Designing a nanobody against a helical face of hemerythrin

A surface that mixes hydrocarbon with charge poses a chemical problem: a binder must cover the nonpolar side chains without stripping water from charged groups that it cannot pair. Our target, hemerythrin from Terasakiella (possibly a single domain of the protein), offers such a surface, mostly on helices. All structures and outcomes here are model predictions, and none comes from experiment.

Target sequence: MIKIEWDDYLATGIDVIDMDHKILLGLINQVFDVGVEKDDAKLTLILESLADYVDEHFKREEILMQICGYKNLEEHKEKHRKITETVQGLFKIYQTNPALVNIDGFQTFLADWLPTHILNEDHGYKDTLLANRDLIEMVKDRI

Starting nanobody (VHH): EVQLVESGGGVVQPGGSLRLSCVASRIISNSNIMAWYRQTPGNQRDWLATIFKGGITTYADSVKGRFTVSRDNAKNTVYLQMNSLRPEDTALYYCRDIRNSYWGQGTLVTVSS

Predicted starting complex, target first:
């Protein structure tokens, strides 16, 4: 397992999205902290919170990409769907039998995936979303 | 629709403590995700802390160890306990219900000697 630190080059420049990314980073690091302590009850709550928040974050991203007319929206949504299935599927297995889940491997996977997804995929929408800041400002407090 | 009202702000000396409250117009269940933010003039809102289902919390590095978020679902209230306050903590403080994207009006905290 590895802790990740926020670095400013991860920023998309879209405040609500950058805040989501910092929160997700924090949850991934808590899987590290609690996984070392082997507290299964607390780990269950963190994994559930992570699965829920990933879903909320992707909904916000996808709404913003849609209203701004991002041309690669459908490809981006598919990558969101795949990671959502992985996170939710693993959480369901963990609830049934924690011993079947490699928590160290899962935490390391997410700690690598999140920065990589931000830089390779989310930065792809930067120009489109930033060109539509006025539209984003109209809706950001509602998403 | 949820309406959020922050209170508990005021003037405090450096090193002091305050507890902010955020009261919701509808029942806040453990399934709601609630967060605290602050804003200084001329700047965007900064995220401070989030509280999730079951009392799981996350904090921004700038407040970790000094601020504590908690909730009392029976009172439809989320709290922000702020300790070891510094002049740079002076701001308008907001709560937010993330799932429904509702914001409060804010409560002002001033830290000065």
């Amino acid at each position: 397992m590895i802790k990740i630190e926020w670095d400013d080059y991860l920023a998309t420049g879209i405040d609500v999205i950058d805040m989501d990314h910092k929160i997700l980073l924090g949850l991934i690091n808590q899987v590290f902290d609690v996984g070392v302590e082997k507290d299964d009850a607390k780990l269950t709550l963190i994994l559930e919170s992570l699965a829920d928040y990933v879903d909320e974050h992707f909904k916000r991203e996808e709404i913003l990409m849609q209203i701004c007319g991002y041309k690669n929206l459908e490809e981006h949504k598919e990558k969101h769907r795949k990671i959502t299935e992985t996170v939710q599927g693993l959480f369901k297995i963990y609830q049934t039998n924690p011993a079947l889940v490699n928590i160290d491997g899962f935490q390391t996977f997410l700690a690598d995936w999140l920065p990589t997804h931000i830089l390779n995929e989310d930065h792809g929408y930067k120009d489109t979303l930033l060109a539509n800041r006025d539209l984003i400002e109209m809706v950001k407090d509602r998403i | 629709e949820v309406q959020l009202v922050e209170s508990g702000g005021g003037v405090v000396q450096p090193g002091g403590s305050l507890r902010l409250s955020c009261v919701a117009s509808r029942i806040i269940s453990n399934s709601n995700i609630m967060a605290w933010y602050r804003q200084t003039p001329g700047n965007q809102r900064d995220w401070l802390a989030t509280i999730f289902k079951g009392g799981i919390t996350t904090y921004a590095d700038s407040v970790k160890g000094r601020f504590t978020v908690s909730r009392d679902n029976a009172k439809n209230t989320v709290y922000l306990q702020m300790n070891s306050l510094r002049p740079e903590d002076t701001a308008l403080y907001y709560c937010r219900d993330i799932r429904n994207s509702y914001w409060g009006q804010g409560t002002l905290v001033t830290v000065s000697s």

Residues are numbered sequentially along each chain, without an antibody numbering scheme. In the starting model, the binder's CDR2 loop lies over the target's Ile23, Leu27, Leu45, Ile46 and Tyr53. CDR3 meets the target's acidic Asp52 and Glu56 and its C-terminal end, while framework residues cover the target's Met19 and Asp141. Each variant is built on and compared with the template, meaning the best design so far.

1. The S101L variant is predicted to bind more weakly than the template. Ser101, in the binder's CDR3, rests against the target's Arg142 and Ile143 and hydrogen-bonds to their backbone. Leucine is larger and has no hydroxyl, so it may be a poor partner for these polar groups. The variant cannot be placed on the target reliably, leaving its contacts unknown.

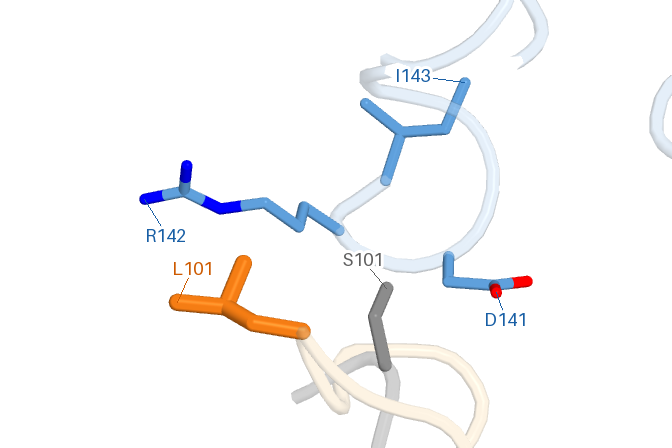
S101L beside target residues Asp141, Arg142 and Ile143, with the old side chain in gray, the new one in orange and the target's residues in blue. Dashes in these pictures mark polar contacts in a single prediction; the text follows the consensus of the predictions, so the two can differ.

2. The effect of F52I/S101Q on predicted target engagement is a large reduction. Phe52, in CDR2, lies against the target's Ile23, Leu27, Ser49 and Tyr53. Isoleucine gives up its broad ring, while glutamine lengthens the side chain at binder position 101. No dependable binding mode emerges, and the blame cannot be divided between the mutations.

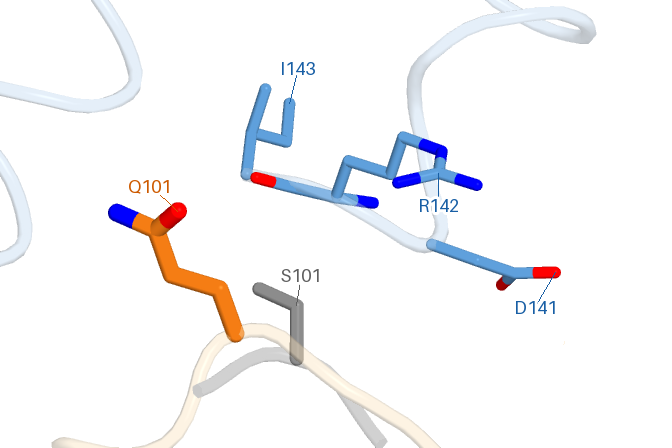
S101Q with target residues Asp141, Arg142 and Ile143.

3. The F52V mutation sharply reduces predicted affinity. The position of the binder again becomes uncertain, this time from a single change. Valine is nonpolar, but it is probably too small to span the target surface from Ile23 and Leu27 to Tyr53 as the phenyl ring does.

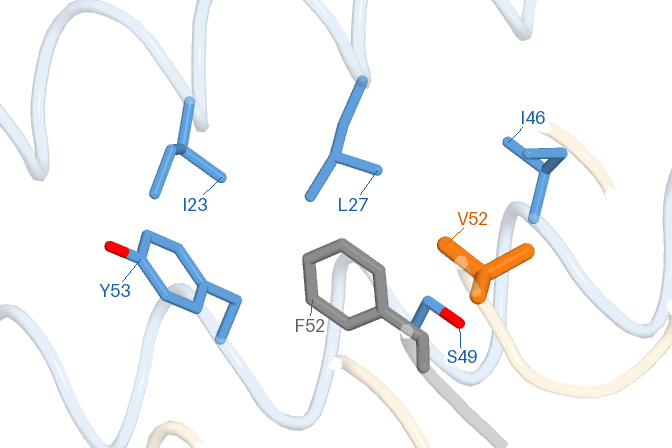
F52V among target residues Ile23, Leu27, Ile46, Ser49 and Tyr53.

4. N30D/R99K pushes predicted binding upward. Binder position 30, in CDR1, has no consistent contact as either asparagine or aspartate. In CDR3, Arg99 forms salt bridges with the target's Asp52 and Glu56, whereas Lys99 keeps the positive charge but, in this model, simply leans against Glu56. These contacts do not explain the gain, and neither mutation can be credited alone. Both enter the template.

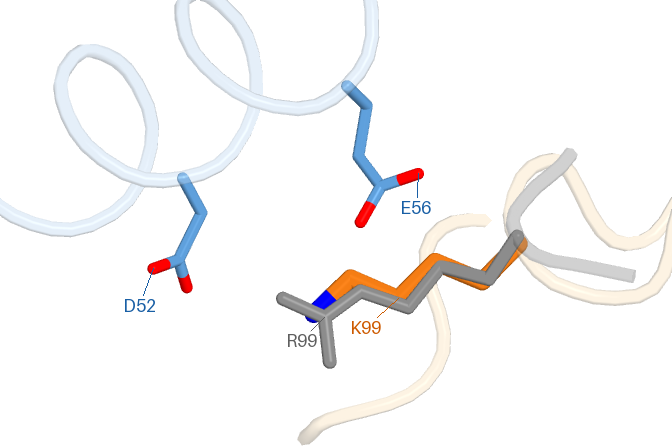
R99K with target residues Asp52 and Glu56.

5. Predicted affinity for the T58V variant goes up greatly. In CDR2, Thr58 touches the target's Gly26 and Leu27, while Val58 settles against Ile23 and Leu27. The mutation exchanges a hydroxyl for a methyl group with little change of shape, which probably suits these hydrocarbon neighbors. Elsewhere, the binder's Gln44 leaves the target's Asp15 to hydrogen-bond with Glu137 and Lys140, and the binder's Arg96 no longer sits near the like charge of the target's Arg60. These shifts may also help. Val58 is carried forward.

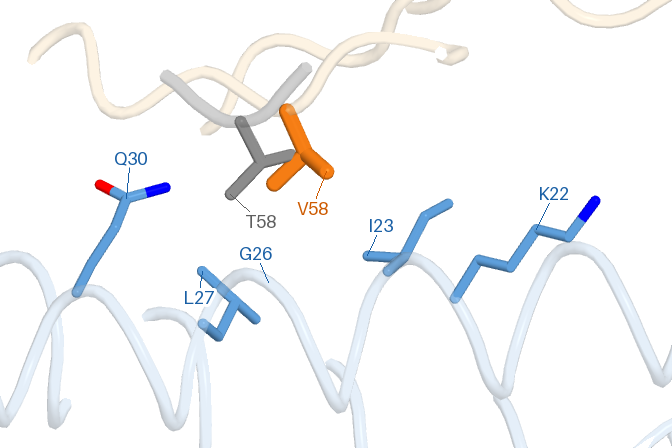
T58V with target residues Lys22, Ile23, Gly26, Leu27 and Gln30.

6. For S101T, modelled binding is much weaker than that of the template. Threonine still touches the target's Arg142 but loses serine's hydrogen bond to that residue's backbone, and new contacts elsewhere do not compensate. The added methyl group on the β-carbon may keep the hydroxyl from pointing in a useful direction.

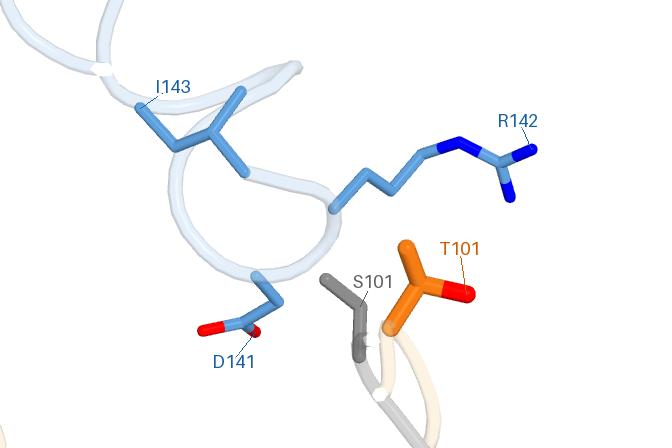
S101T with target residues Asp141, Arg142 and Ile143.

7. With V58A/K99R, predicted target engagement is greatly reduced. Alanine lacks the methyl groups with which Val58 meets the target's Ile23 and Leu27. Arginine replaces a lysine that, in the current template, pairs with the target's Asp52 and Glu56. The model finds no convincing placement. Lost nonpolar contact is a plausible cause, although undoing R99K may contribute.

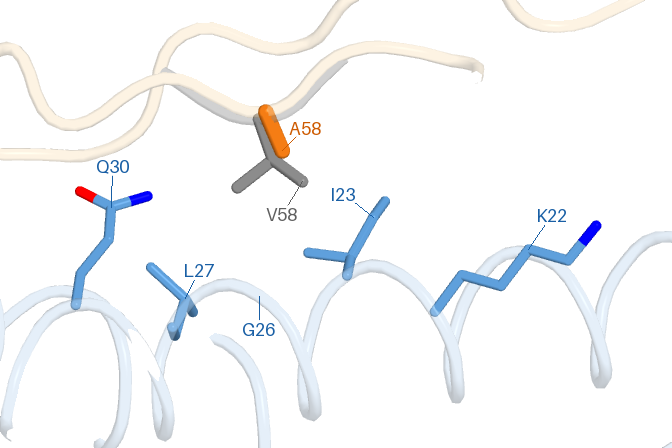
V58A, laid onto the template's pose, with target residues Lys22, Ile23, Gly26, Leu27 and Gln30.

8. The I56E mutation lowers predicted affinity steeply. Ile56, in CDR2, nestles against the target's Lys42, Leu45 and Ile46, and with glutamate the complex has no reliable geometry. A nearby lysine might seem to invite an acid, but the cost of removing water from a carboxylate beside leucine and isoleucine probably outweighs that attraction.

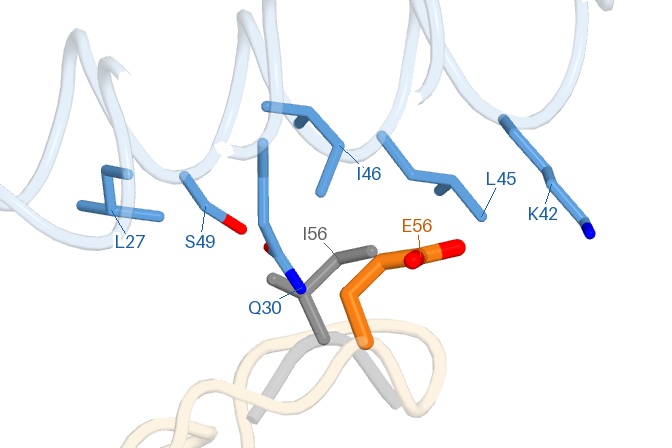
I56E with target residues Leu27, Gln30, Lys42, Leu45, Ile46 and Ser49.

9. N32S/T50V moves predicted binding upward. Binder position 32, in CDR1, has no lasting contact before or after. In CDR2, Thr50 only grazes the target's Ile23, whereas Val50 makes firm contact with it. Another hydroxyl-to-methyl exchange beside this isoleucine is an appealing explanation, though the serine's share is untested. Both mutations join the template.

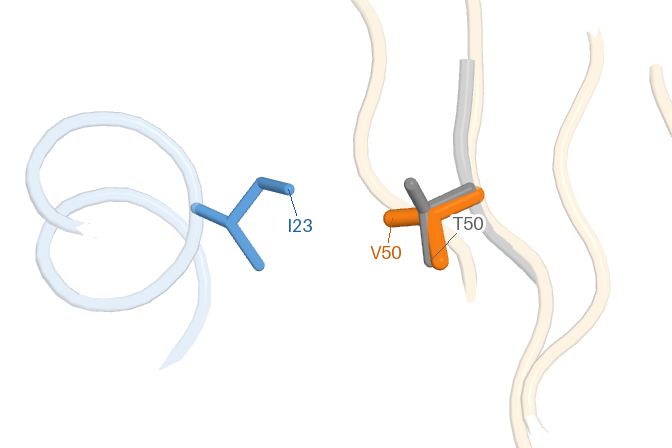
T50V with target residue Ile23.

10. Predicted affinity for I56Y/I98Q falls a long way. Tyr56 keeps contact with the target's Ile46 but exchanges Lys42 and Leu45 for Gln30. The neighboring binder residue, Thr57, loses its backbone hydrogen bond to Gln30, and the binder's Lys53 makes less contact with the target's Glu48. Position 98, in CDR3, only brushes the target as either residue. The ring may be displacing CDR2, but the glutamine cannot be ruled out.

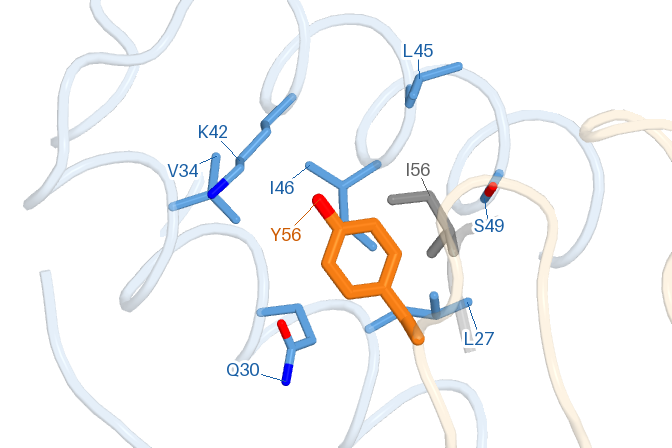
I56Y with target residues Leu27, Gln30, Val34, Lys42, Leu45, Ile46 and Ser49.

11. The V58Y variant is expected to bind more weakly than the template. Tyrosine retains contact with the target's Ile23 but lies over Gly26 in place of Leu27. Of the side chains modelled in contact here so far, only valine reaches both Ile23 and Leu27, which suggests that fit matters more than size.

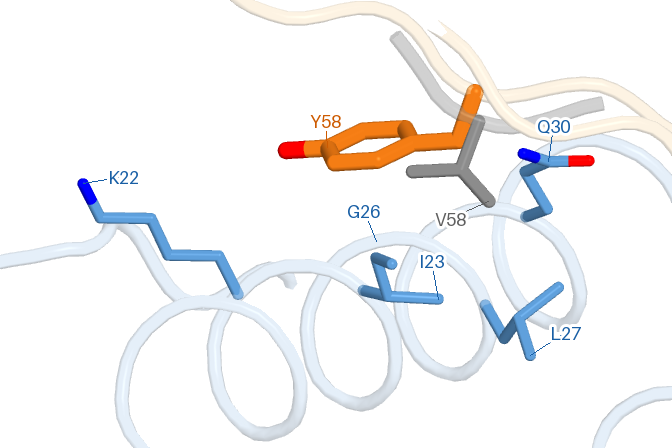
V58Y with target residues Lys22, Ile23, Gly26, Leu27 and Gln30.

12. The effect of S101N is to leave predicted engagement about level with the template's. Asparagine preserves the hydrogen bond to the backbone of the target's Arg142, and trades the one to Ile143 for side-by-side contact. Unlike leucine and threonine, it apparently offers a polar group that can still bond to this backbone. The template keeps serine.

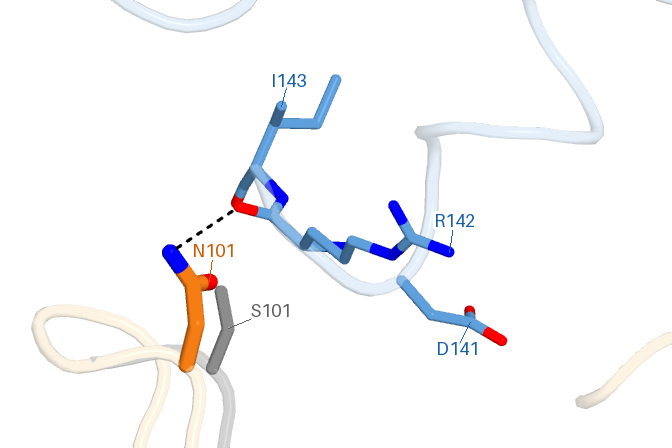
S101N with target residues Asp141, Arg142 and Ile143.

13. The I33R/K99H pair reduces predicted affinity. In CDR1, Ile33 rests on the target's Tyr53, while Arg33 instead forms salt bridges with Asp52 and Glu56. His99 hydrogen-bonds to Glu56 but lacks lysine's salt bridge to Asp52. In effect, the positive charge moves to another loop and a nonpolar contact is given up, which may account for the decline. Neither mutation is tested alone.

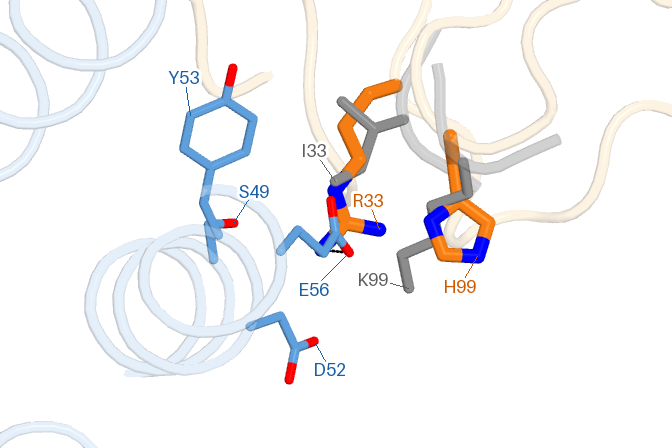
I33R/K99H with target residues Ser49, Asp52, Tyr53 and Glu56.

14. V58N/K99R drives predicted binding far downward. Asn58 hydrogen-bonds to the backbone of the target's Gly26 but abandons Ile23 and Leu27. Arg99 adds a salt bridge to the target's Glu56, while the binder's Gln44 loses its hydrogen bonds to Glu137 and Lys140. The new polar contacts seem not to repay these losses, although, as in variant 7, the arginine's own effect is unresolved.

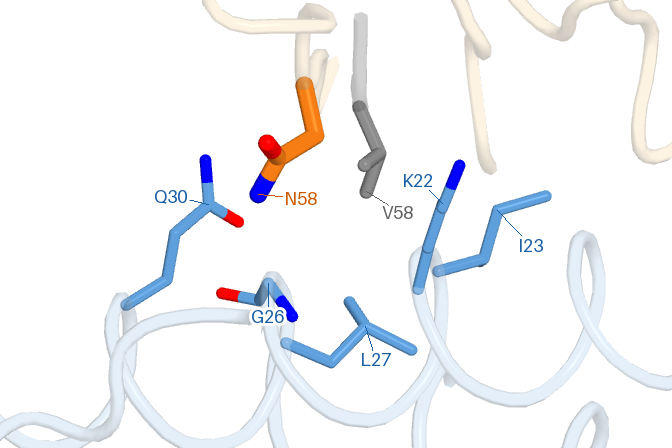
V58N with target residues Lys22, Ile23, Gly26, Leu27 and Gln30.

15. Predicted affinity for V50I/T57V stays about the same. Ile50 keeps contact with the target's Ile23 and extends to Tyr53, but the binder's Ile33 loses its own contact with that ring, so the changes may cancel. Val57 retains the hydrogen bond to the target's Gln30, as it can because the bond uses the binder's backbone. The template is unchanged.

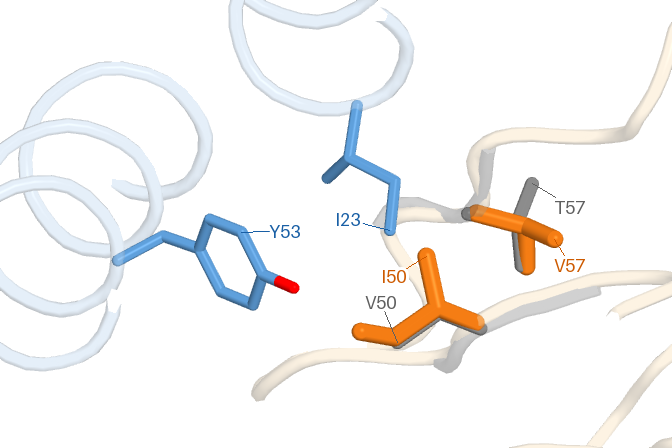
V50I/T57V with target residues Ile23 and Tyr53.

16. For G54L/S101W, computed binding is far weaker than that of the template. In CDR2, Leu54 presses against the target's Leu45, which glycine hardly reaches. Trp101 lies along the target's Arg142 and Ile143 without serine's hydrogen bonds. Meanwhile the binder's Phe52 loses touch with the target's Ile23, and Lys53 makes less contact with Glu48. Added bulk at either position may unseat the binder.

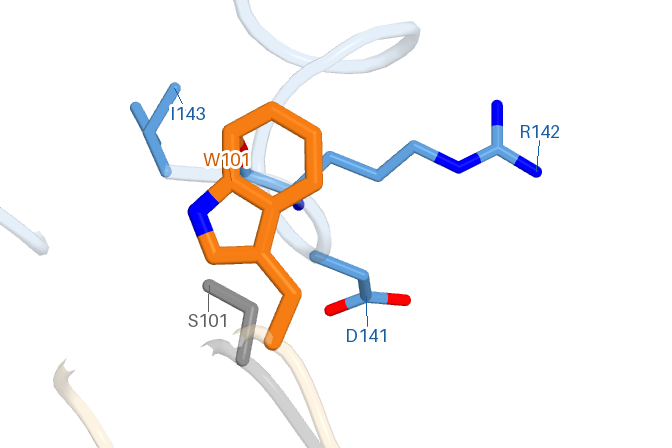
S101W with target residues Asp141, Arg142 and Ile143.

17. With F52H/R96W, predicted target engagement drops sharply. Histidine puts a smaller, more polar ring where Phe52 meets the target's Ile23, Leu27, Ser49 and Tyr53. Tryptophan removes Arg96, a CDR3 residue that hydrogen-bonds to the backbone of the target's Ile143. No trustworthy complex is obtained. The result agrees with the earlier replacements of Phe52, but either mutation could be responsible.

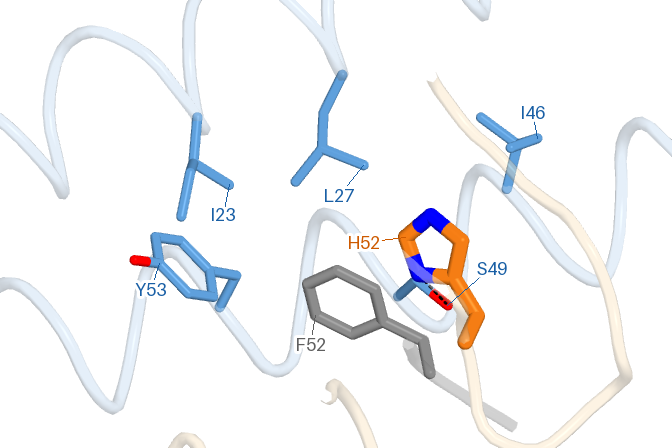
F52H with target residues Ile23, Leu27, Ile46, Ser49 and Tyr53.

The best design overall is variant 9, which carries N30D/N32S/T50V/T58V/R99K. It is predicted to bind far better than the starting nanobody, and its interface is modelled with confidence.

Final sequence: EVQLVESGGGVVQPGGSLRLSCVASRIISDSSIMAWYRQTPGNQRDWLAVIFKGGITVYADSVKGRFTVSRDNAKNTVYLQMNSLRPEDTALYYCRDIKNSYWGQGTLVTVSS

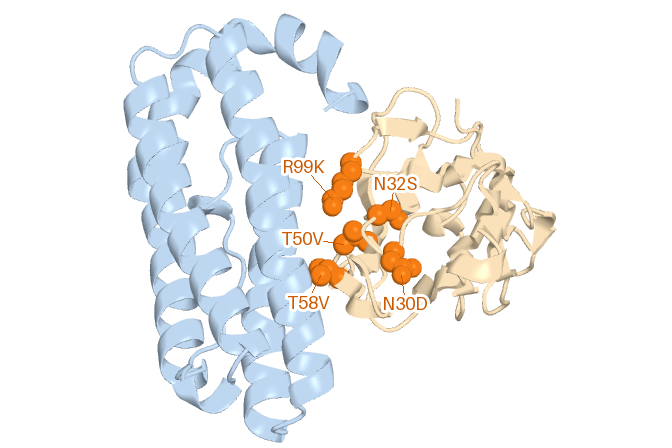
The whole final complex, with the target in pale blue, the binder in pale orange and the side chains that differ from the start as orange spheres.

The predictions favor a closely fitted nonpolar center supplied by CDR2. The binder's Phe52 spans the target from Ile23 and Leu27 to Tyr53, Val58 covers Ile23 and Leu27, and Ile56 meets Lys42, Leu45 and Ile46. Each has support from a single mutation. Valine or isoleucine at binder position 50 also appears to suit the target's Ile23, on the evidence of paired mutations.

Around this center, the favored design keeps Ile33 on the target's Tyr53 and Lys99 beside its Asp52 and Glu56. At binder position 101, the predictions prefer a short polar side chain, serine or asparagine, that can hydrogen-bond to the backbone of the target's Arg142. The framework contacts at the target's Met19 and Asp141 persist but are never tested by mutation.

The predictions argue against shrinking the binder's Phe52, placing an acid at position 56, putting a polar or bulky residue at 58, and using leucine or threonine at 101. Above all, they discourage giving up well-fitted nonpolar contact for an extra salt bridge or hydrogen bond.